An arginine gives this site its character: a basic side chain on a target surface that is otherwise largely acidic and greasy. A binder here has to manage both signs of charge and still cover the oily patches between them. The target is a DUF86 domain-containing protein from bacteria, and the binder is a nanobody, a single antibody domain that reaches out with three loops (CDR1, CDR2 and CDR3).

Every structure and every outcome below is computed by a structure prediction model; nothing has been measured at the bench.

Target: MYKRKASERLLQELIEAAIDINTHIIVQTGNMAPDDYFESFIDAGRLNIISMEFAEKLAPSAGLRNRLVHEYDSLEHEMVLTFARMAQGLYPLYVKAIEDYLTGSSK

Starting nanobody: QVQLVESGGGLVQPRGSLRLSCAASGFTFRLAFMSWYRQAPGKEREMVSTIDPDGTSANYSDSVKGRFTISRDNAKNTVYLHMNSLKPEDTAVYYCNAVDRNSRPWGQGTQVTVSS

Co-folded model of the target and the binder:
């Protein structure tokens, strides 16, 4: 029970942290802030902060974040597991892509 | 306009098979999680299966695991449910659902009846 709820909270926090990073970099490079959480990933791809292919793998996270916040009691266990598996595969690579971008742009 | 249209339901004998289809339009299908739900008479709607946007990860309720397979064809904007070894308790209206960036659209459903 507690481990399951903690997993969902960590997933939500992970998504929100990525959205904040995307938005910060987009605005700091002179671009308009994204229209919503989904667009923060797509805009990051358009600006080559991360590859567009990778941005499109991450952007669905925004739809699930909305369900985690608004439909928490009705979210099916199967959906949480499907997303957790996706996030486990993608978010470490996201961190590396952001690190690579920041290292390259500072040079 | 967002639409999900299910098809492929019908009457089938026990241990038979069916393939359901759900055609999607009006949103970026390849970026949405897709799911099948069902609702039997007098029961609450329940999830049957869900699949991630690129089709690499899927999960199933315990009641259908090993018998049903969800798949998607992003070129055709279509999600499928392949149902094998059908049982009378699989009788229900089957619904397609998407989790899109800002919405959670539903189809109108297709009836599956497994004769007892």
């Amino acid at each position: 029970m507690y481990k399951r709820k903690a997993s969902e909270r960590l997933l939500q926090e992970l998504i929100e942290a990525a959205i904040d990073i995307n938005t910060h970099i987009i605005v700091q490079t002179g671009n308009m802030a994204p229209d919503d959480y989904f667009e923060s990933f797509i805009d990051a791809g358009r600006l080559n902060i991360i590859s567009m292919e990778f941005a499109e793998k991450l952007a669905p996270s925004a739809g699930l974040r909305n369900r985690l916040v608004h439909e928490y009691d009705s979210l099916e266990h199967e959906m949480v597991l499907t997303f957790a598996r996706m996030a486990q595969g993608l978010y470490p690579l996201y961190v590396k892509a952001i690190e690579d971008y920041l290292t390259g742009s500072s040079k | 306009q967002v639409q999900l249209v299910e098809s492929g339901g019908g009457l089938v004998q026990p241990r038979g098979s069916l393939r359901l289809s759900c055609a999607a339009s009006g949103f970026t299908f390849r970026l949405a999680f897709m799911s099948w739900y069902r609702q039997a008479p007098g029961k609450e709607r329940e999830m049957v299966s869900t699949i991630d946007p690129d089709g690499t990860s899927a999960n199933y309720s315990d009641s259908v695991k090993g018998r049903f397979t969800i798949s998607r064809d992003n070129a055709k904007n279509t999600v499928y449910l392949h149902m094998n070894s059908l049982k009378p308790e699989d009788t229900a209206v089957y619904y397609c659902n998407a989790v899109d960036r800002n919405s959670r659209p539903w189809g109108q459903g297709t009836q599956v009846t497994v004769s007892s």

Numbering runs sequentially along each chain, so the nanobody numbers do not follow an antibody scheme. The arginine is target Arg67. Near it lie the acidic Asp36, Glu39, Glu71 and Glu76, with Glu56 and Glu78 further along the site. The greasy part includes Phe38, Pro60, Leu64, Met79 and Met86. In the starting model, CDR1 covers Phe38 and Pro60, CDR2 lies along Glu78, Met79 and Thr82, and CDR3 reaches Arg67 and its acidic neighbors. Each step below mutates the working design, meaning the best one so far.

## Step 1: R30Y

Binder Arg30, in CDR1, forms a salt bridge with target Glu56. The mutation swaps it for tyrosine, which is large and aromatic but uncharged.

R30Y is predicted to be strongly deleterious, and the working design stays as it was. The model finds no reliable placement for the variant, so there are no new contacts to read. The likely problem is the lost positive charge opposite Glu56.

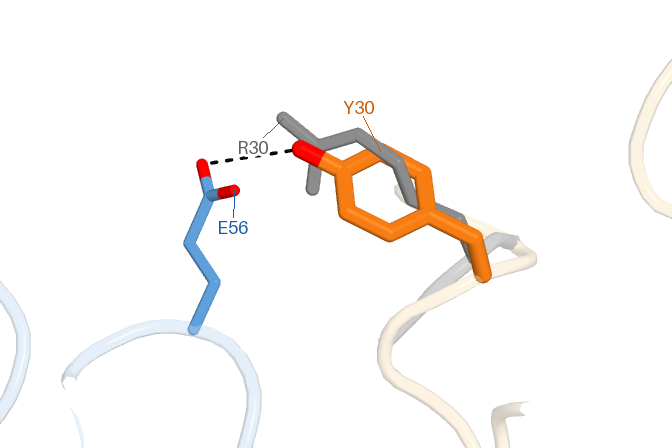
Close-up of R30Y beside target Glu56, with the old side chain in gray, the new one in orange and the target in blue. Here and below, any dashes link polar atoms that lie close in one sampled model; only those that persist from model to model count as bonds in the text.

## Step 2: A58H

Binder Ala58, in CDR2, sits at the edge of the interface and only grazes target Arg85. Histidine is bigger and polar.

The mutation is predicted to be neutral, so it is not carried forward. The backbone of residue 58 now hydrogen-bonds to Arg85, but Phe33 no longer packs against target Thr82, and Asn59 loses its hydrogen bond to that same threonine. The gain and the losses may roughly cancel.

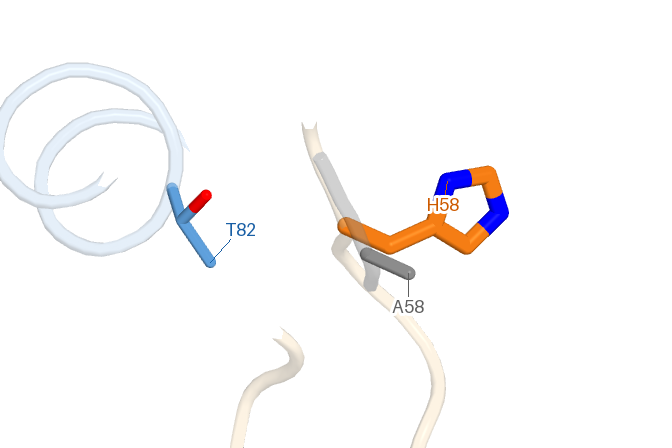
Close-up of A58H, with target Thr82 drawn.

## Step 3: L31I

Binder Leu31, in CDR1, lies against target Phe38, Glu56 and Pro60. Isoleucine is equally greasy but branches closer to the backbone.

L31I comes out plainly behind in the prediction, and leucine stays. Of the old contacts, only the one with Phe38 remains. The change of shape, rather than of polarity, probably costs the coverage of Glu56 and Pro60.

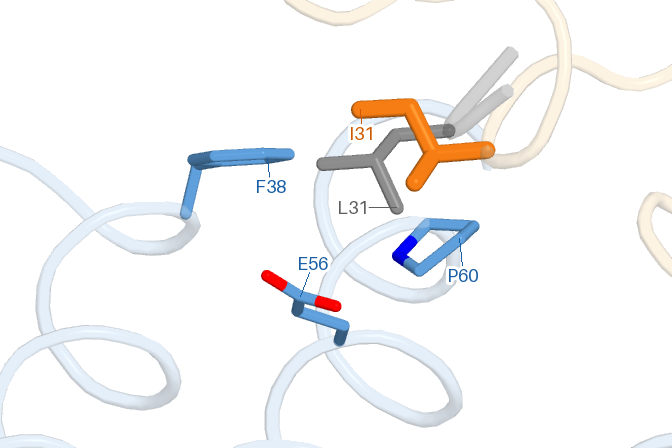
Close-up of L31I, with target Phe38, Glu56 and Pro60.

## Step 4: V99I

Binder Val99, in CDR3, packs on target Gly63 and Arg67. Isoleucine adds one carbon to the same branched shape.

This mutation is predicted to boost binding, and V99I joins the working design. Ile99 keeps both old contacts and also reaches target Leu64 and Met79. The extra carbon likely buries more greasy surface.

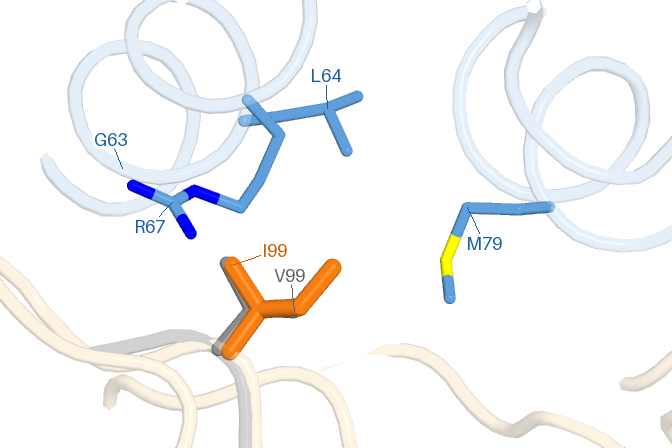
Close-up of V99I, with target Gly63, Leu64, Arg67 and Met79.

## Step 5: I99T

The same position is tested again. Ile99 now touches target Gly63, Leu64, Arg67 and Met79; threonine is branched too, but smaller and partly polar.

I99T is predicted to diminish binding, by a plain margin, so isoleucine stays. Thr99 gains a hydrogen bond to Arg67 but lets go of Leu64. Other contacts fade as well: Leu31 with Pro60, Asp54 with target Lys57, and Arg104 with Glu76. A polar group seems a poor trade for greasy bulk here.

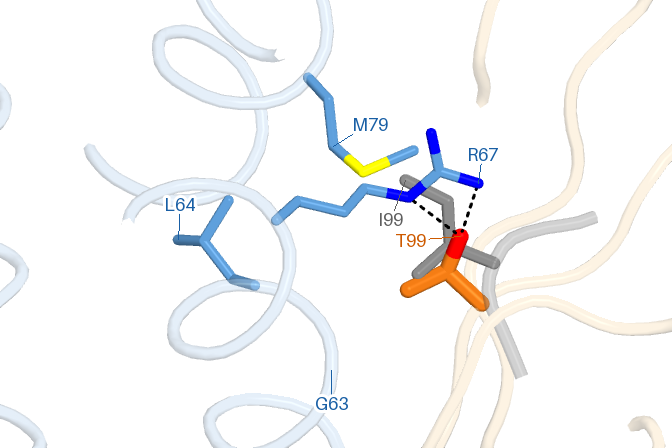
Close-up of I99T, with target Gly63, Leu64, Arg67 and Met79.

## Step 6: R30I

Binder Arg30 is still paired with target Glu56. This time the replacement is isoleucine, greasy and uncharged.

The prediction puts R30I far behind, and Arg30 remains. As with tyrosine, the model reaches no trustworthy pose. Both replacements remove the positive charge, which is the simplest shared explanation, though without a pose it stays an inference.

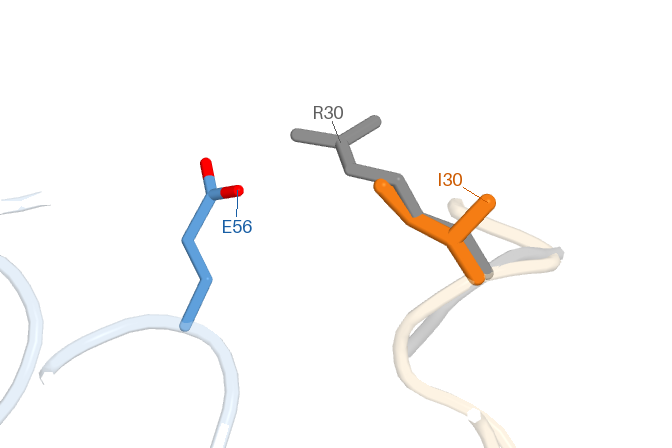
Close-up of R30I laid onto the earlier design's pose, with target Glu56.

## Step 7: R101Q + R104E

Two CDR3 arginines change together. Arg101 forms salt bridges with target Asp36 and Glu39, packs on Phe38 and Glu39, and hydrogen-bonds to Asn66 through its backbone. Arg104 packs on target Arg67 and pairs with Glu76. Glutamine keeps length and polarity without charge; glutamate reverses the charge.

Together the mutations are predicted to be neutral, and neither is carried forward. Gln101 still hydrogen-bonds to Asp36 and Glu39 and still packs on Phe38. Glu104 now forms a salt bridge with Arg67, and binder Tyr37 gains a hydrogen bond to that arginine. New polar links probably make up for the lost ones, but the pair cannot be separated.

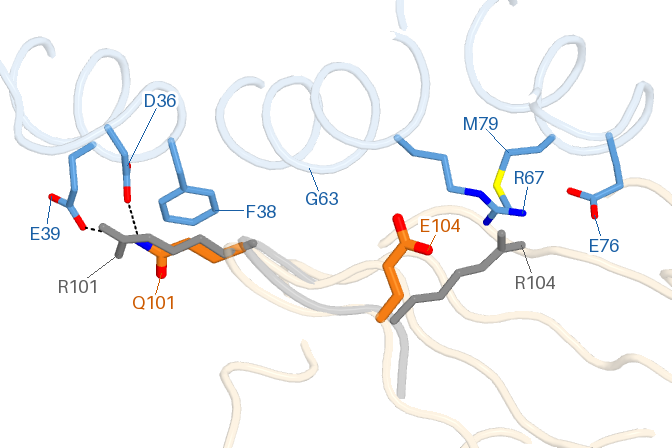
Close-up of R101Q + R104E, with target Asp36, Phe38, Glu39, Gly63, Arg67, Glu76 and Met79.

## Step 8: T50R + I99L

Binder Thr50, in CDR2, packs on target Glu78 and Met79, and becomes arginine. Ile99, against Gly63, Leu64, Arg67 and Met79, becomes leucine, which has the same size but a different branching.

The pair is predicted to be deleterious by a large margin, and the working design is unchanged. No dependable pose emerges, so the contacts cannot say which mutation does the harm.

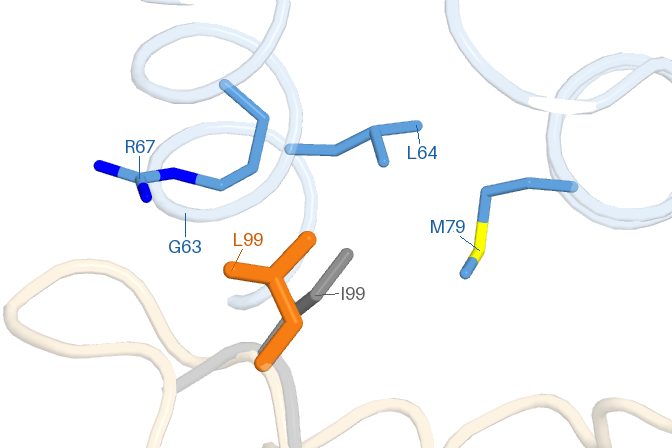
Close-up of I99L laid onto the earlier design's pose, with target Gly63, Leu64, Arg67 and Met79.

## Step 9: R101F

Binder Arg101 is changed alone here, from its salt bridges with target Asp36 and Glu39 to a phenylalanine that could only offer greasy contact.

R101F falls far behind in the prediction, so the arginine stays. Phe101 keeps the packing on Phe38, but the salt bridges and the backbone hydrogen bond to Asn66 are gone. Small gains elsewhere, such as Asn59 against target Leu81, do not rescue it. An aromatic ring cannot satisfy two acidic side chains, which likely explains the drop.

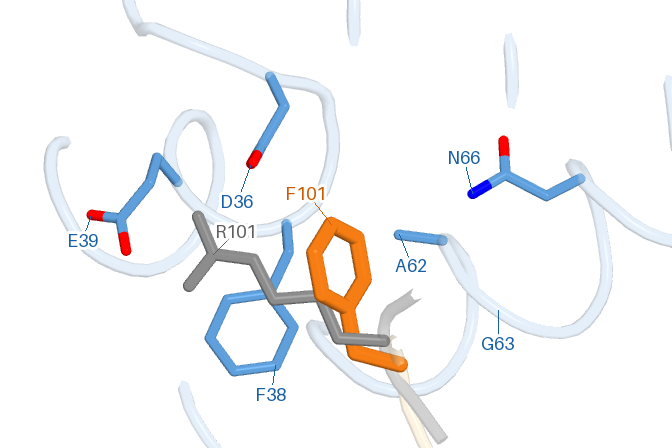
Close-up of R101F, with target Asp36, Phe38, Glu39, Ala62, Gly63 and Asn66.

## Step 10: F33Y + S57K

Binder Phe33, in CDR1, packs on target Pro60, Met79, Thr82, Phe83 and Met86. Tyrosine would add a hydroxyl. Ser57, in CDR2, has only marginal contact with target Thr82 and Arg85, and becomes a positively charged lysine.

The combination is predicted to diminish binding severely and is dropped. The complex has no reliable pose. A hydroxyl in a greasy pocket or a lysine near Arg85 could each be at fault, and nothing here separates them.

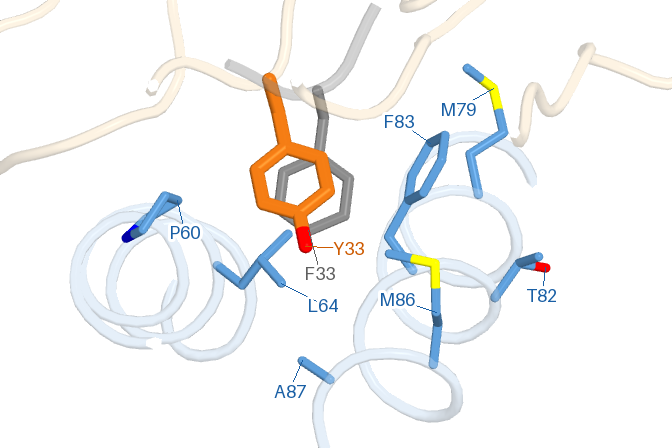
Close-up of F33Y, with target Pro60, Leu64, Met79, Thr82, Phe83, Met86 and Ala87.

## Step 11: L31Q + N102L

Binder Leu31 packs on target Phe38, Glu56 and Pro60, and becomes a polar glutamine. Asn102, in CDR3, sits only loosely near target Asp36 and Asn66, and becomes a greasy leucine.

The pair comes out plainly behind in the prediction, so both original residues stay. Gln31 holds Phe38 and Pro60 but loses Glu56, Leu102 makes only slight contact, and the salt bridge from Asp54 to target Lys57 disappears. Polarity is probably misplaced at 31, but the blame may be shared.

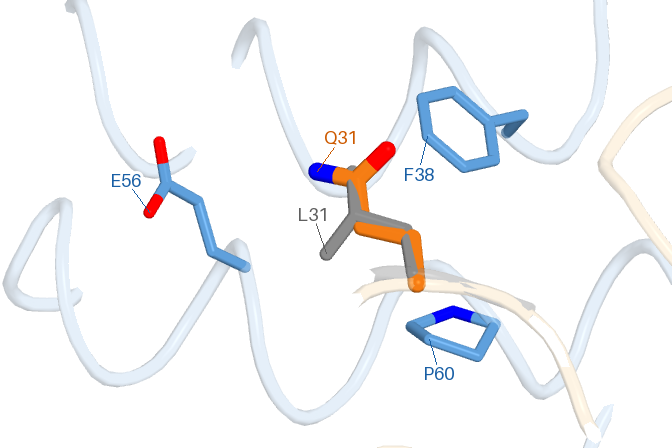
Close-up of L31Q, with target Phe38, Glu56 and Pro60.

## Step 12: F33V + T50H

Binder Phe33, on its greasy patch of Pro60, Met79, Thr82, Phe83 and Met86, shrinks to valine. Thr50, against target Glu78 and Met79, becomes the larger histidine.

This double mutation is predicted to be heavily deleterious, and neither part is kept. Again the model cannot place the complex with confidence. Losing the aromatic bulk of Phe33 is a reasonable suspect, but the histidine is not cleared.

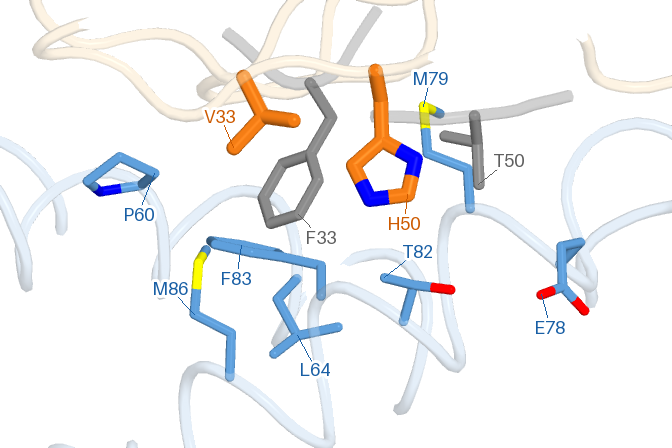
Close-up of F33V + T50H, with target Pro60, Leu64, Glu78, Met79, Thr82, Phe83 and Met86.

## Step 13: L31F

Binder Leu31 again, still on target Phe38, Glu56 and Pro60. Phenylalanine is greasy like leucine, but larger and aromatic.

L31F is predicted to be beneficial and enters the working design. Phe31 touches the same target residues as before, so the list of contacts alone does not explain the gain. A broader aromatic surface against Phe38 and Pro60 is the likely reason.

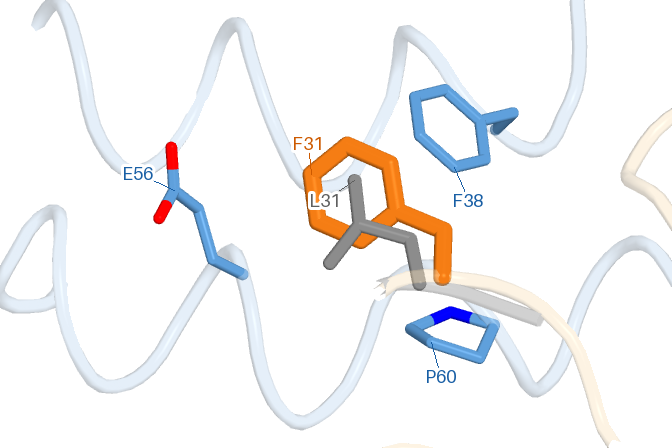
Close-up of L31F, with target Phe38, Glu56 and Pro60.

## Step 14: F31I

The new Phe31, which packs on target Phe38, Glu56 and Pro60, is replaced by isoleucine.

The mutation lands far behind in the prediction, and phenylalanine stays. Ile31 keeps Phe38 and Pro60 but loses Glu56. The smaller, non-aromatic side chain probably covers less of this patch.

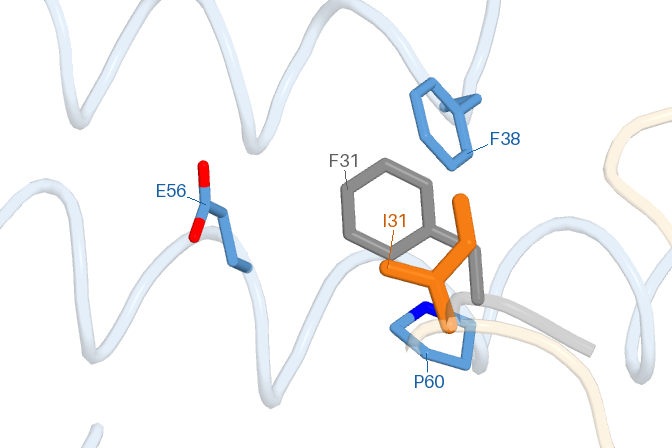
Close-up of F31I, with target Phe38, Glu56 and Pro60.

## Step 15: S57I + D100Y

Binder Ser57 still has only glancing contact with target Thr82 and Arg85, and becomes isoleucine. Asp100, in CDR3, barely meets target Gly63, and becomes tyrosine.

Together they are predicted to boost binding, and both are carried forward. Ile57 now packs on Thr82, Arg85 and Met86, while Tyr100 settles on nothing in the target. Elsewhere, Asn59 packs on Leu81 and Asn102 hydrogen-bonds to Asn66. The contacts point towards Ile57 and its added greasy surface, but D100Y was never tested apart from it.

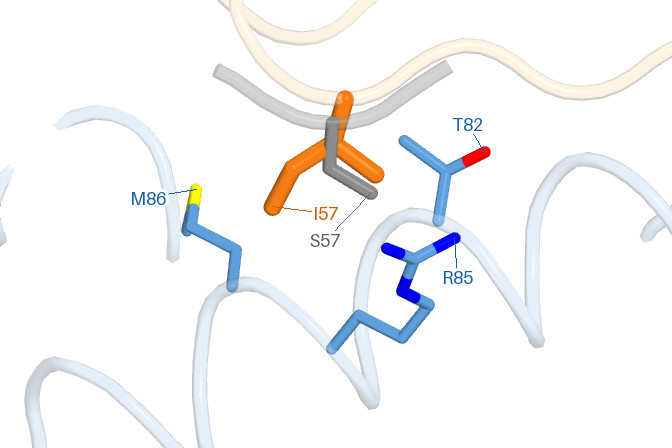
Close-up of S57I, with target Thr82, Arg85 and Met86.

## Step 16: T50P + D52N

Two CDR2 residues change. Binder Thr50 packs on target Glu78 and Met79, and becomes proline. Asp52 lies at the margin near Thr82 and Met86, and becomes asparagine, of similar size but neutral.

The pair comes out ahead in the prediction, and both mutations join the working design. Pro50 and Asn52 meet the same target residues as their predecessors. Around them, Arg101 gains packing on Glu39 and Arg104 on Glu71, while Met47 loses Glu78, Asn59 loses Leu81 and Ile99 loses Met79. These mixed shifts do not clearly explain the gain.

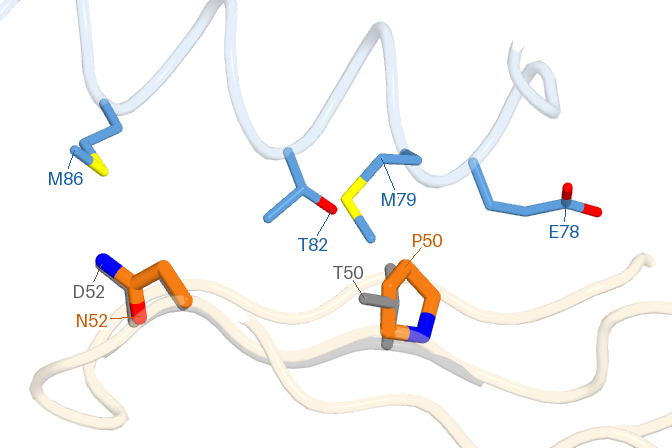
Close-up of T50P + D52N, with target Glu78, Met79, Thr82 and Met86.

## Step 17: I57V + R101F

Binder Ile57, on target Thr82, Arg85 and Met86, is trimmed to valine. Arg101, with its salt bridges to target Asp36 and Glu39, becomes phenylalanine as in step 9.

The result is predicted to be strongly deleterious, and the working design keeps both residues. The whole pose shifts: Val57 loses steady contact with the target, and Phe101 packs on target Asp36, Tyr37 and Phe38 without any salt bridge. R101F alone already does great harm in step 9, so the lost charge is a likely cause here too; the share due to I57V is unknown.

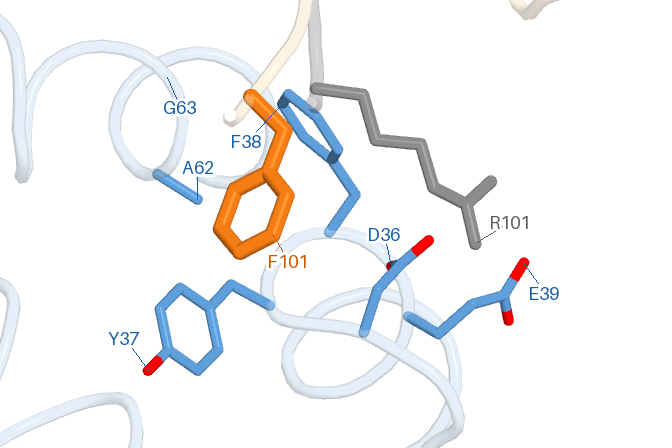
Close-up of R101F, with target Asp36, Tyr37, Phe38, Glu39, Ala62 and Gly63.

## Step 18: R104G

Binder Arg104 forms salt bridges with target Glu71 and Glu76 and packs on Glu71 and Arg67, although its charge matches that of Arg67. Glycine has no side chain at all.

R104G is predicted to diminish binding, plainly though not drastically, and the arginine stays. Gly104 makes no lasting contact with the target. Arg101 also loses its packing on Glu39, and Asn102 its hydrogen bond to Asp36. The missing salt bridges likely outweigh any relief from the like charges.

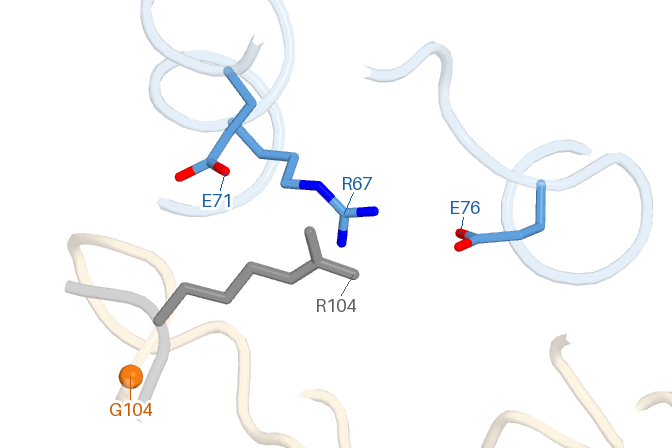
Close-up of R104G, with target Arg67, Glu71 and Glu76.

## Step 19: N102S

Binder Asn102 now hydrogen-bonds to target Asp36 and Asn66. Serine is polar too, but shorter.

The mutation is predicted to be deleterious by a wide margin, so asparagine stays. Ser102 only skims Asn66 and Arg67, and Ile57, over in CDR2, loses its packing on Thr82, Arg85 and Met86. Serine is probably too short to keep the hydrogen bonds; why CDR2 suffers as well is not clear from the contacts.

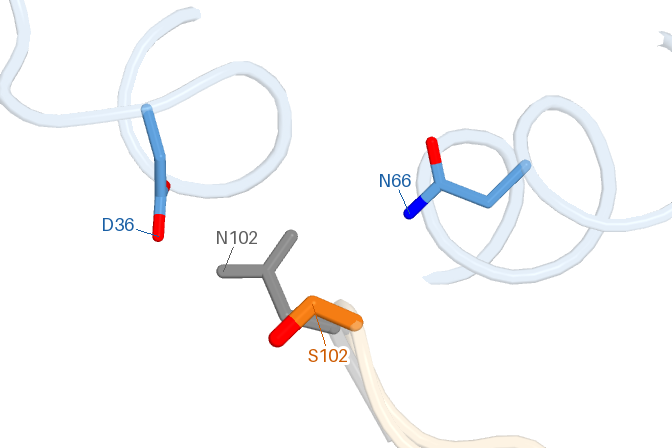
Close-up of N102S, with target Asp36 and Asn66.

## The final design

The best design overall is the one from step 16. It carries L31F, T50P, D52N, S57I, V99I and D100Y, and is predicted to bind far better than the starting nanobody.

Final nanobody: QVQLVESGGGLVQPRGSLRLSCAASGFTFRFAFMSWYRQAPGKEREMVSPINPDGTIANYSDSVKGRFTISRDNAKNTVYLHMNSLKPEDTAVYYCNAIYRNSRPWGQGTQVTVSS

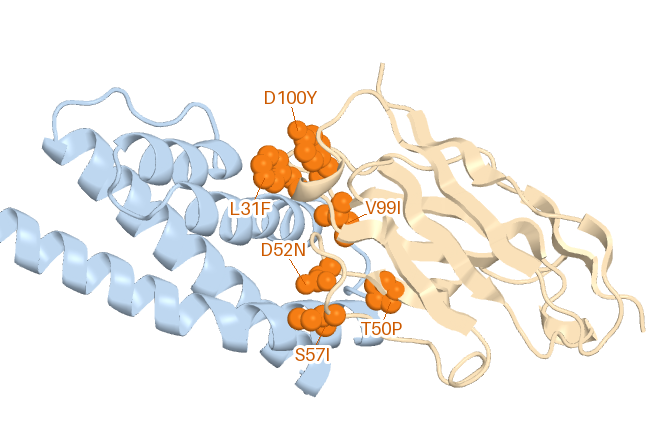
The whole final complex, with the target in pale blue, the binder in pale orange and the side chains that differ from the start as orange spheres.

## What this target wants from a binder

The predictions favor a binder that answers the acidic residues with well-placed positive or polar groups and fills the greasy ground between them.

In CDR1, position 30 favors arginine facing target Glu56; both uncharged replacements fare very badly. Position 31 favors a large aromatic side chain over Phe38 and Pro60: phenylalanine beats leucine, and isoleucine falls short of both. Phe33 is best left alone, since tyrosine and valine each appear in failing pairs, though neither was tested by itself.

In CDR2, isoleucine at 57 looks useful against Thr82, Arg85 and Met86, and proline at 50 is compatible with Glu78 and Met79. Both arrived with a partner mutation, so their separate worth is uncertain. Arginine and histidine at 50 appear only in pairs that do badly.

In CDR3, position 99 favors isoleucine, with valine weaker and threonine a step back from isoleucine. Position 101 needs a side chain that can bond to Asp36 and Glu39. Arginine does this, glutamine seems tolerable when paired with R104E, and phenylalanine is to be avoided. Position 102 favors asparagine over the shorter serine. Position 104 should keep a side chain that can form salt bridges: arginine reaches Glu71 and Glu76, glutamate can pair with Arg67 instead, at least alongside R101Q, and glycine gives up both options.

The broad lesson is to match charge where the target is charged, add greasy bulk where it is greasy, and be wary of swapping one for the other.